Engineer: The target is an HTH merR-type domain-containing protein, with this sequence: MDFTSFEAERTADAHSSRSGESAFFTIGDLAREFGVTLRALRFYEDKGLLAPRREGLTRLYSAAERDRLAIILKGKKLGFTLAEIKAMVALREGSAVPAGGLALTREKCAEQLALLEQQKVEIEEAIGELRQMVAAFAARPAA

The starting binder is: MSLREPLAMLERVERRMRRIFRRRYRRARDAGEVEFWADDEAFRQYRRFMRRLRRMMRALRRMLQ

Here is the predicted structure of the unmutated complex.
């Protein structure tokens, strides 16, 4: 499934090397594991999506923060807004959500699915157009 | 076959892709989160693709003069 994660699993294996203790990840550890920039991680902190502990000049991310980053990145890849991702994280972690937050989150997921299905149709149509063009050039070289 | 047909195909592709991203951009704008969305790898890939596509269309238009 995730064959590209051997390096990420070694970083995540800091969990298994800490029997009975919580592992912490540096900002560099997370950037390498998830393939994101340091700037992106600072942006998520600035927006309240990540809250690492500070020890001197070093940001330390807990296993819970790492799991939260995975949710953030999935939500971003699927095209959810920051506000929608915040709601999803809060629901998963059992944090306080606005009244009706679960129902609103379900509605936003349905809306996003519909948008993705529409985009899929348009992308497939674009691919079809390009295939026709490629076939036309291969069959009839310009004189 | 003239180059008019391939050019017309590329113009349709350009319009479809622009429509897709215009919808996504409007959603981010309405949420006040353009900066968050603009750092998206998909948005960067869209911009690279569109630059290449428009370059090809310009070349074909020049050949048809």
């Amino acid at each position: 499934m995730d064959f590209t994660s051997f390096e990420a699993e070694r970083t995540a294996d800091a969990h298994s090397s800490r029997s009975g203790e919580s592992a912490f990840f540096t900002i560099g550890d997370l950037a390498r594991e998830f393939g994101v920039t340091l700037r992106a991680l600072r942006f998520y902190e600035d927006k309240g999506l990540l809250a690492p502990r500070r020890e001197g000049l070093t940001r330390l991310y807990s296993a819970a923060e790492r799991d939260r980053l995975a949710i953030i990145l999935k939500g971003k890849k699927l095209g959810f807004t920051l506000a929608e991702i915040k709601a999803m994280v809060a629901l998963r972690e059992g944090s306080a959500v606005p009244a009706g937050g679960l129902a609103l989150t379900r509605e936003k997921c349905a809306e996003q699915l519909a948008l993705l299905e529409q985009q899929k149709v348009e992308i497939e149509e674009a691919i079809g157009e390009l295939r026709q063009m490629v076939a036309a050039f291969a069959a009839r070289p310009a004189a | 076959m003239s180059l008019r047909e391939p050019l017309a195909m590329l113009e349709r592709v350009e319009r479809r892709m622009r429509r897709i991203f215009r919808r996504r951009y409007r959603r981010a704008r309405d949420a006040g989160e353009v900066e968050f969305w603009a750092d998206d790898e998909a948005f960067r890939q869209y911009r690279r693709f569109m630059r290449r596509l428009r370059r090809m269309m310009r070349a074909l238009r020049r050949m048809l003069q």

Analyst: All the structures and binding changes here are computed predictions, not experimental observations.

Engineer: The first candidate is L3T, in the binder's first helix, where leucine rests against target F137. What happens?

Analyst: The swap is predicted to be neutral, so the starting design remains the running best. Threonine makes no lasting contact with the target, which suggests that the leucine's contact with F137 contributes little.

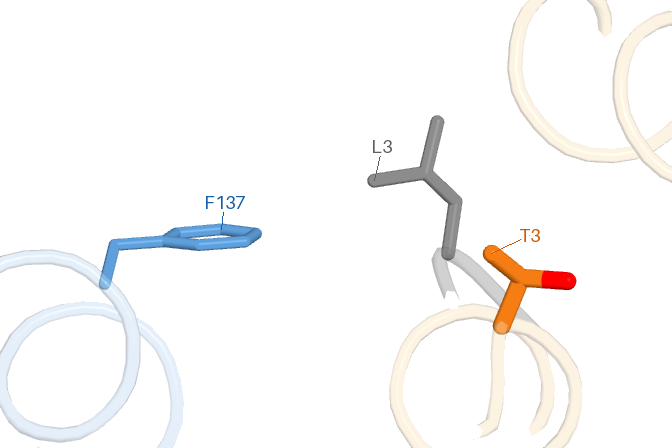
Binder L3T beside target F137, with the old side chain in gray, the new one in orange and the target in blue. Only one of the repeated predictions is pictured each time, with dashes for its possible hydrogen bonds; the description keeps to bonds found in a majority of the models.

Engineer: Farther along that helix, binder R27 forms a salt bridge with target E84 and hydrogen bonds to Q112 and the G79 backbone. How does R27N fare?

Analyst: It ranks lower and is dropped. The asparagine cannot be placed reliably, but a short, neutral side chain would plausibly lack both the reach and the charge to serve those partners.

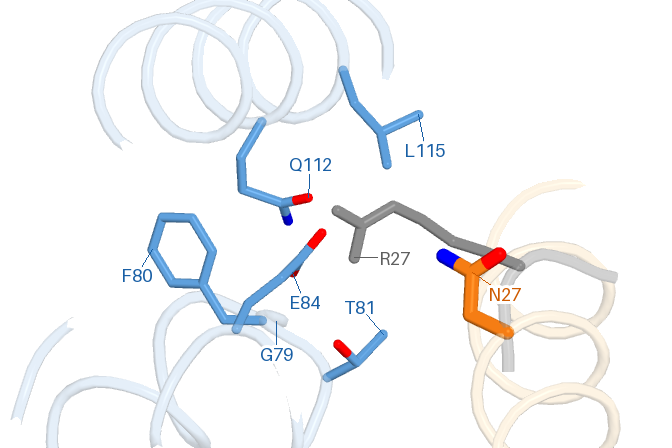
Binder R27N with target G79, F80, T81, E84, Q112 and L115.

Engineer: What about M1P? That methionine sits in the loop at the binder's tip, against target A136.

Analyst: Predicted affinity decreases, so methionine stays. The modelled arrangement with proline is uncertain, and the contacts do not explain the loss.

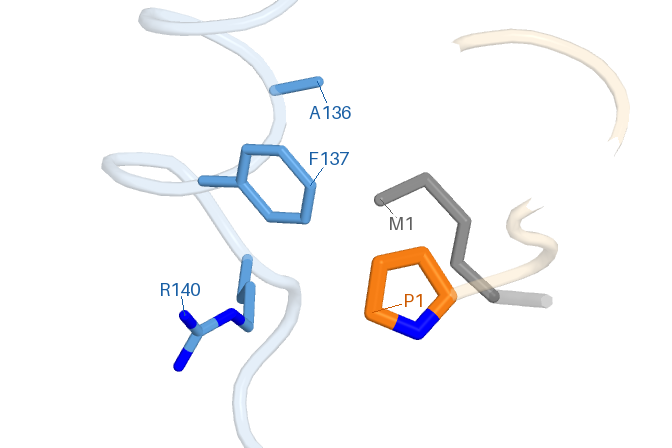
Binder M1P near target A136, F137 and R140.

Engineer: Binder R24, in the first helix, only grazes target G79. What does R24Y do?

Analyst: It is expected to hurt and is set aside. There is no dependable placement for the tyrosine. A rigid ring may fit here less easily than a flexible arginine, though that is conjecture.

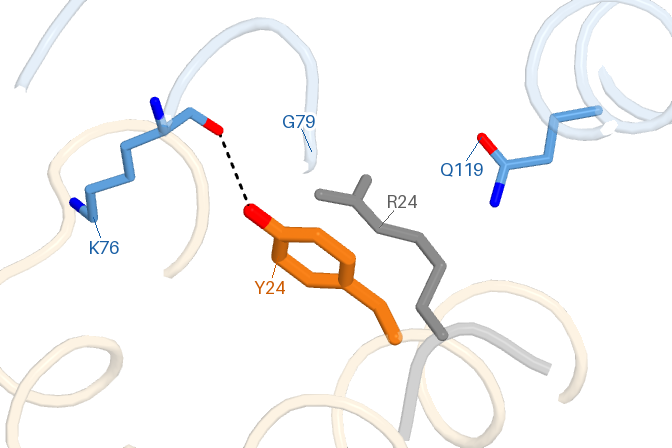
Binder R24Y with target K76, G79 and Q119.

Engineer: In the binder's second helix, F36 nestles against target F43, Y44 and K76, and its backbone hydrogen bonds to K76. How does F36W compare?

Analyst: It ranks higher and becomes the running best. Tryptophan keeps those contacts, extends to target L82 and I85, and hydrogen bonds to Y44. Its larger ring probably fills this mostly hydrophobic pocket more fully, while offering an NH donor that phenylalanine lacks. Elsewhere, binder R24 gains a hydrogen bond to target Q119, and the backbone of binder D39 gains one to target K76.

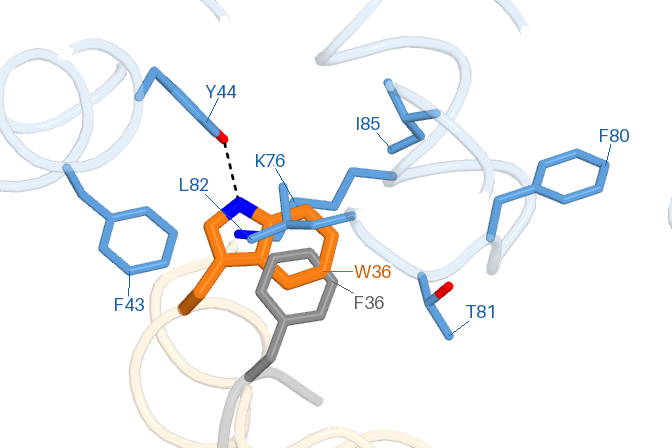
Binder F36W among target F43, Y44, K76, F80, T81, L82 and I85.

Engineer: With W36 carried forward, the next swap is E33D in the same helix. The glutamate lies against target T81 and L82 and hydrogen bonds to the L82 backbone. What is the result?

Analyst: This candidate is inferior by the score, so E33 stays. Where the aspartate would sit is unclear. It retains the charge on a shorter side chain, which may make the backbone bond harder to form in this particular design.

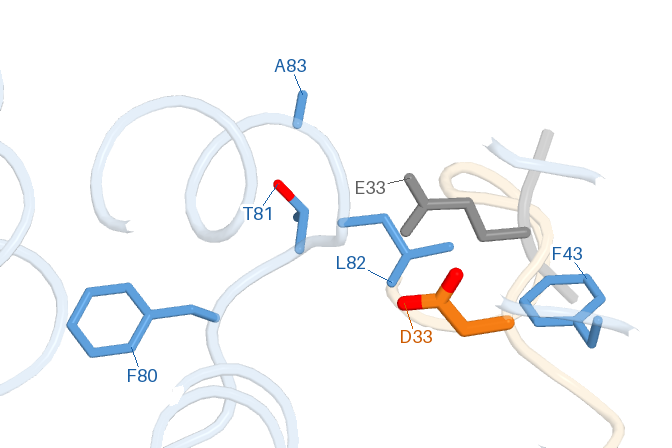
Binder E33D with target F43, F80, T81, L82 and A83.

Engineer: Y46, in the binder's third helix, touches target F3 and E7 and hydrogen bonds to E7. What comes of Y46F?

Analyst: The swap is predicted to be deleterious and is not kept. Phenylalanine holds no stable contact with the target. Since only the hydroxyl is removed, its bond to E7 may be what keeps the ring in place.

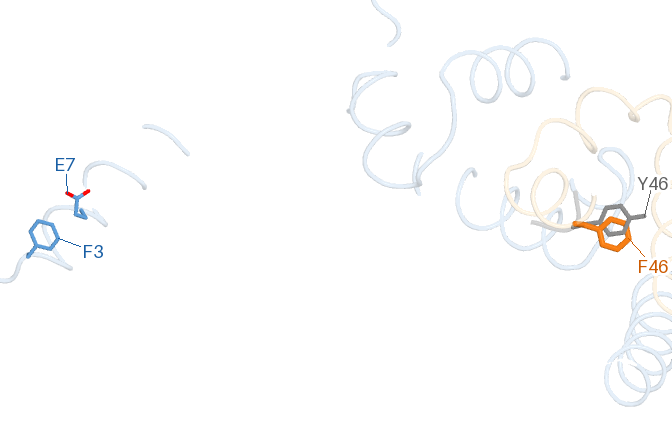
Binder Y46F beside target F3 and E7.

Engineer: Back at binder E33, which meets target T81 and L82, how does E33Q do?

Analyst: It ranks below the running best and is discarded. Glutamine still touches L82 and bonds to its backbone, but the T81 contact goes. A new salt bridge between binder D39 and target R39 evidently does not compensate. A neutral amide may accept the backbone hydrogen bond less strongly than a carboxylate.

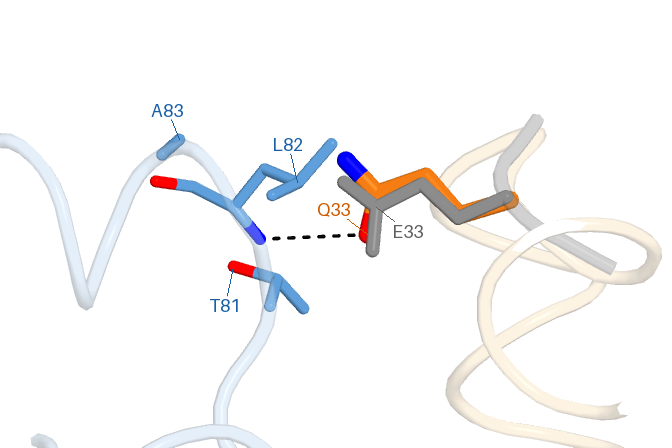
Binder E33Q with target T81, L82 and A83.

Engineer: Binder Y25, in the first helix, lies against target D2, F3 and F6 and hydrogen bonds to the backbone of the target's M1. And Y25V?

Analyst: Predicted affinity decreases sharply, so tyrosine is retained. The valine's position is unresolved, but it has neither a broad ring nor a hydroxyl, and likely cannot engage the target's N-terminal stretch in the same way.

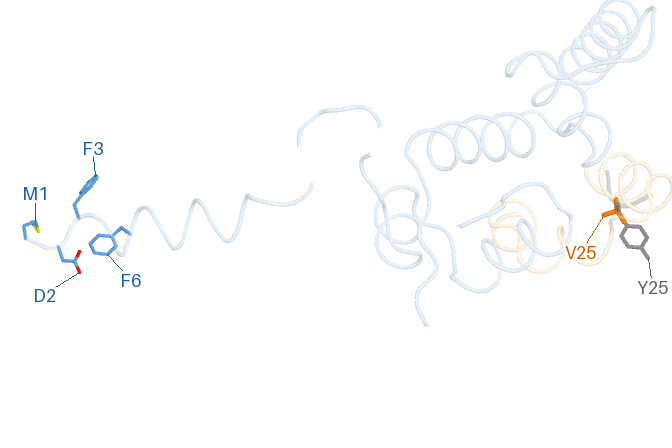
Binder Y25V with target M1, D2, F3 and F6.

Engineer: E33I replaces the binder glutamate beside target T81 and L82 with a hydrophobic residue. Where does that candidate land?

Analyst: It ranks far lower, leaving the running best unchanged. No trustworthy geometry emerges. Isoleucine's side chain cannot accept a hydrogen bond from the L82 backbone, and its branching may also crowd the site.

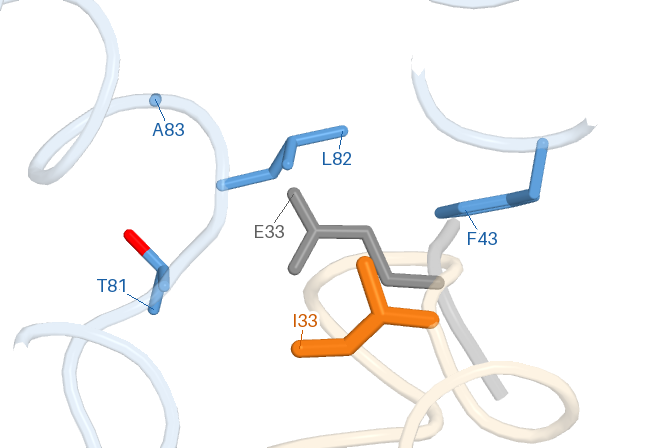
Binder E33I near target F43, T81, L82 and A83.

Engineer: Binder A31, late in the first helix, also touches target T81. What is the prediction for A31V?

Analyst: It is expected to hurt, and alanine stays. Valine touches the same threonine and gains no other partner. The contacts alone give no explanation, although the space may suit only a small side chain.

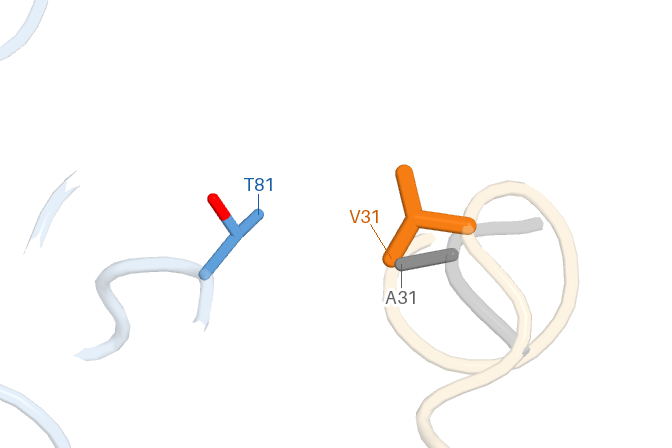
Binder A31V beside target T81.

Engineer: Next is R27K, at the binder arginine that bonds to target E84, Q112 and the G79 backbone. How does lysine fare?

Analyst: It is superior by the score, and K27 joins W36 in the running best. Lysine preserves the salt bridge and hydrogen bonds while also settling against target T81. Taken with the asparagine result, this suggests that the site favors a long, positive side chain, with the slimmer lysine fitting more snugly.

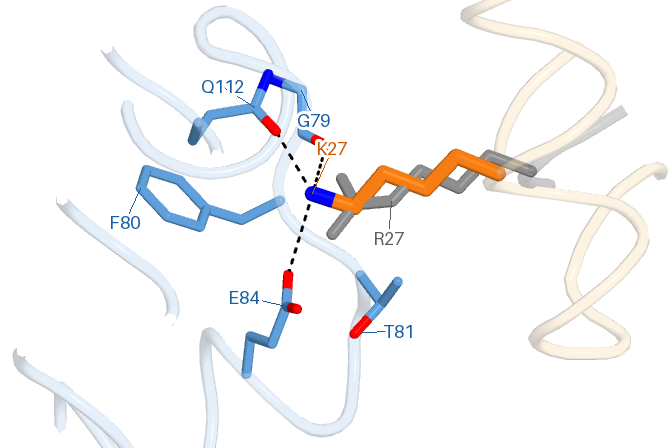
Binder R27K with target G79, F80, T81, E84 and Q112.

Engineer: In that design, M9 on the binder's first helix leans on target M133. What does M9S change?

Analyst: Predicted affinity is about the same, so M9 is kept. Serine still touches M133 and adds a hydrogen bond to target E129, while binder M1 picks up target F137. These gains may offset the loss of hydrophobic bulk.

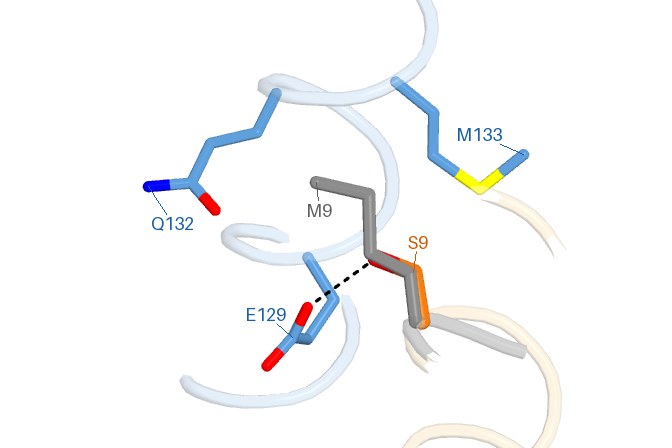
Binder M9S with target E129, Q132 and M133.

Engineer: E33D comes up again, now with K27 in the binder. The glutamate still contacts target T81 and L82 and bonds to the L82 backbone. What happens here?

Analyst: This time the swap is predicted to be neutral, and the running best keeps E33. Aspartate loses T81 but holds on to L82 and its backbone, so a shorter carboxylate can apparently serve. The designs differ by the nearby K27, which suggests that context matters, though the contacts do not show how.

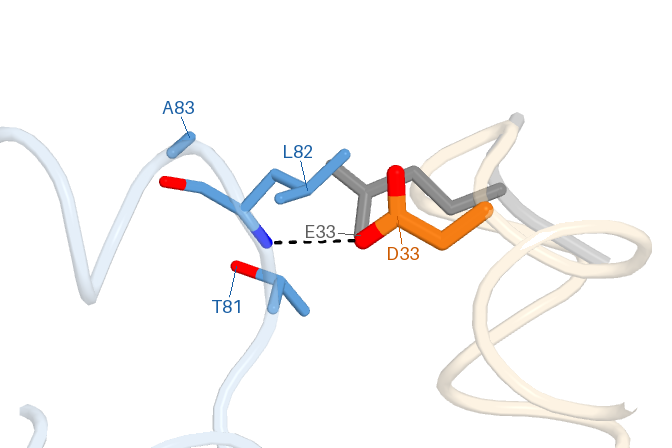
Binder E33D beside target T81, L82 and A83.

Engineer: Midway along the first helix, binder R16 forms salt bridges with target E122 and E125 and rests against E125 and A126. What about R16I?

Analyst: Predicted affinity increases, making this candidate the running best. Isoleucine gives up the salt bridges and lies against E122, E125 and A126. Binder R23 now pairs with target E122 in place of binder R19 and touches target Q118. Binder M9 gains target Q132, while binder I20 loses target I123. Exposed salt bridges often contribute little because water competes for the charges, so covering the alanine and the glutamates' carbon chains may be worth more. The rearranged neighbors could also contribute.

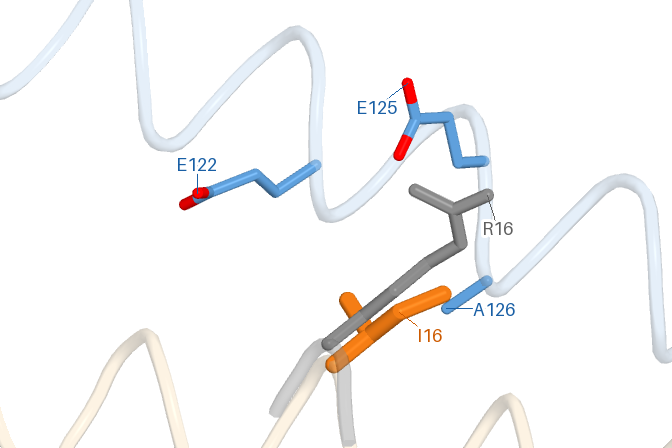
Binder R16I with target E122, E125 and A126.

Engineer: With I16 retained, consider D39M. This binder loop residue hydrogen bonds through its backbone to target K76. How does it rank?

Analyst: It ranks lower, so aspartate remains. Methionine reaches target R39, A40 and F43, and binder E33 gains a bond to the backbone of target A83. However, the K76 bond disappears, as does the one from binder R24 to target Q119. The added packing may shift the binder at the expense of more useful interactions.

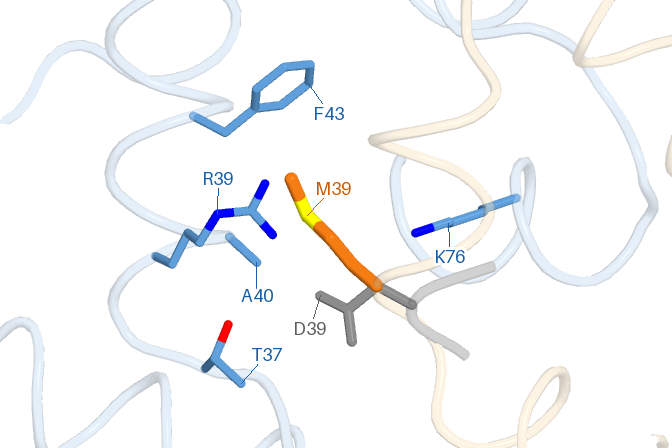
Binder D39M with target T37, R39, A40, F43 and K76.

Engineer: Binder W36 now touches target F43, Y44, K76, T81, L82 and I85, with hydrogen bonds to Y44 and K76. What does the reversal, W36F, do?

Analyst: It is predicted to be deleterious, and tryptophan stays. Phenylalanine loses T81, I85 and the Y44 hydrogen bond. The bonds from binder R24 to target Q119 and from binder D39 to target K76 also vanish, although binder E33 gains the target's A83 backbone and binder D39 pairs with target R39. This largely mirrors the forward swap, supporting the idea that tryptophan both fills the pocket and seats its neighbors.

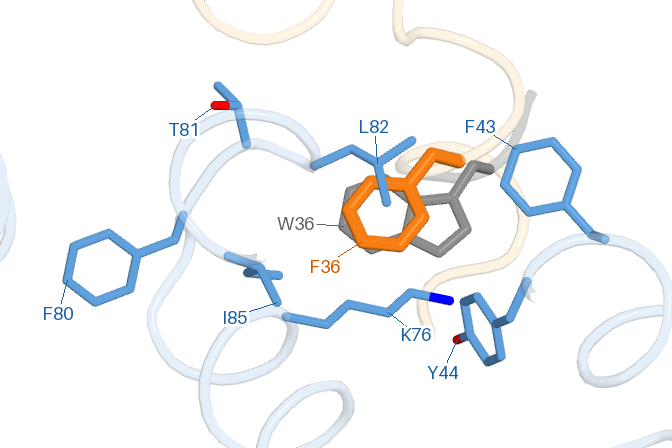
Binder W36F among target F43, Y44, K76, F80, T81, L82 and I85.

Engineer: Binder I20, in the first helix, sits against target Q119 and E122. How does I20F turn out?

Analyst: It is far inferior by the score and is not adopted. Phenylalanine keeps Q119 and trades E122 for target I123, while binder R24 gains a bond to the backbone of target K77. Those changes do not explain so large a drop, but the ring may be too bulky to lie comfortably between the helices.

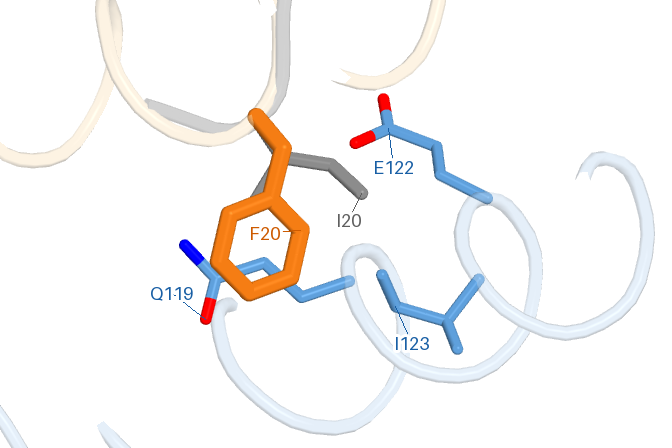
Binder I20F with target Q119, E122 and I123.

Engineer: Which design is best overall?

Analyst: The one carrying R16I, R27K and F36W. It ranks far higher than the start, and its interface is predicted with confidence. Its sequence is: MSLREPLAMLERVERIMRRIFRRRYRKARDAGEVEWWADDEAFRQYRRFMRRLRRMMRALRRMLQ

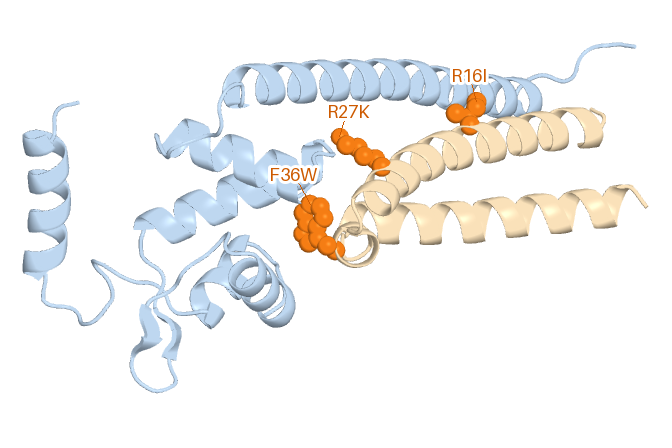
The whole final complex, with the target in pale blue, the binder in pale orange and the side chains changed by R16I, R27K and F36W as orange spheres.

Engineer: So what does this target want from a binder?

Analyst: The predictions favor a close fit around the target's G79 to T81 loop and the adjoining pocket. At binder position 36, they prefer tryptophan, which spans target F43, Y44, L82 and I85 and hydrogen bonds to Y44. Position 27 calls for a long, positive side chain, preferably lysine, facing target E84, Q112 and the G79 backbone. Position 33 suits a carboxylate at the target's L82 backbone, with glutamate more dependable than aspartate, and position 31 suits a small alanine.

Along the target helix from Q118 to F137, they favor isoleucine at binder positions 16 and 20. These continue a hydrophobic strip formed by binder P6, M9, L10 and V13, flanked by polar contacts from R12, R23 and R24, though several of these residues are untested. Binder positions 3 and 9 each tolerate a small polar replacement.

The predictions argue against adding bulk at binder positions 20 or 31, removing the charge at 27 or 33, and placing proline at 1, tyrosine at 24 or methionine at 39. They also favor keeping binder Y25 and Y46, although their contacts with the target's N-terminus appear in an earlier design and not in the final interface.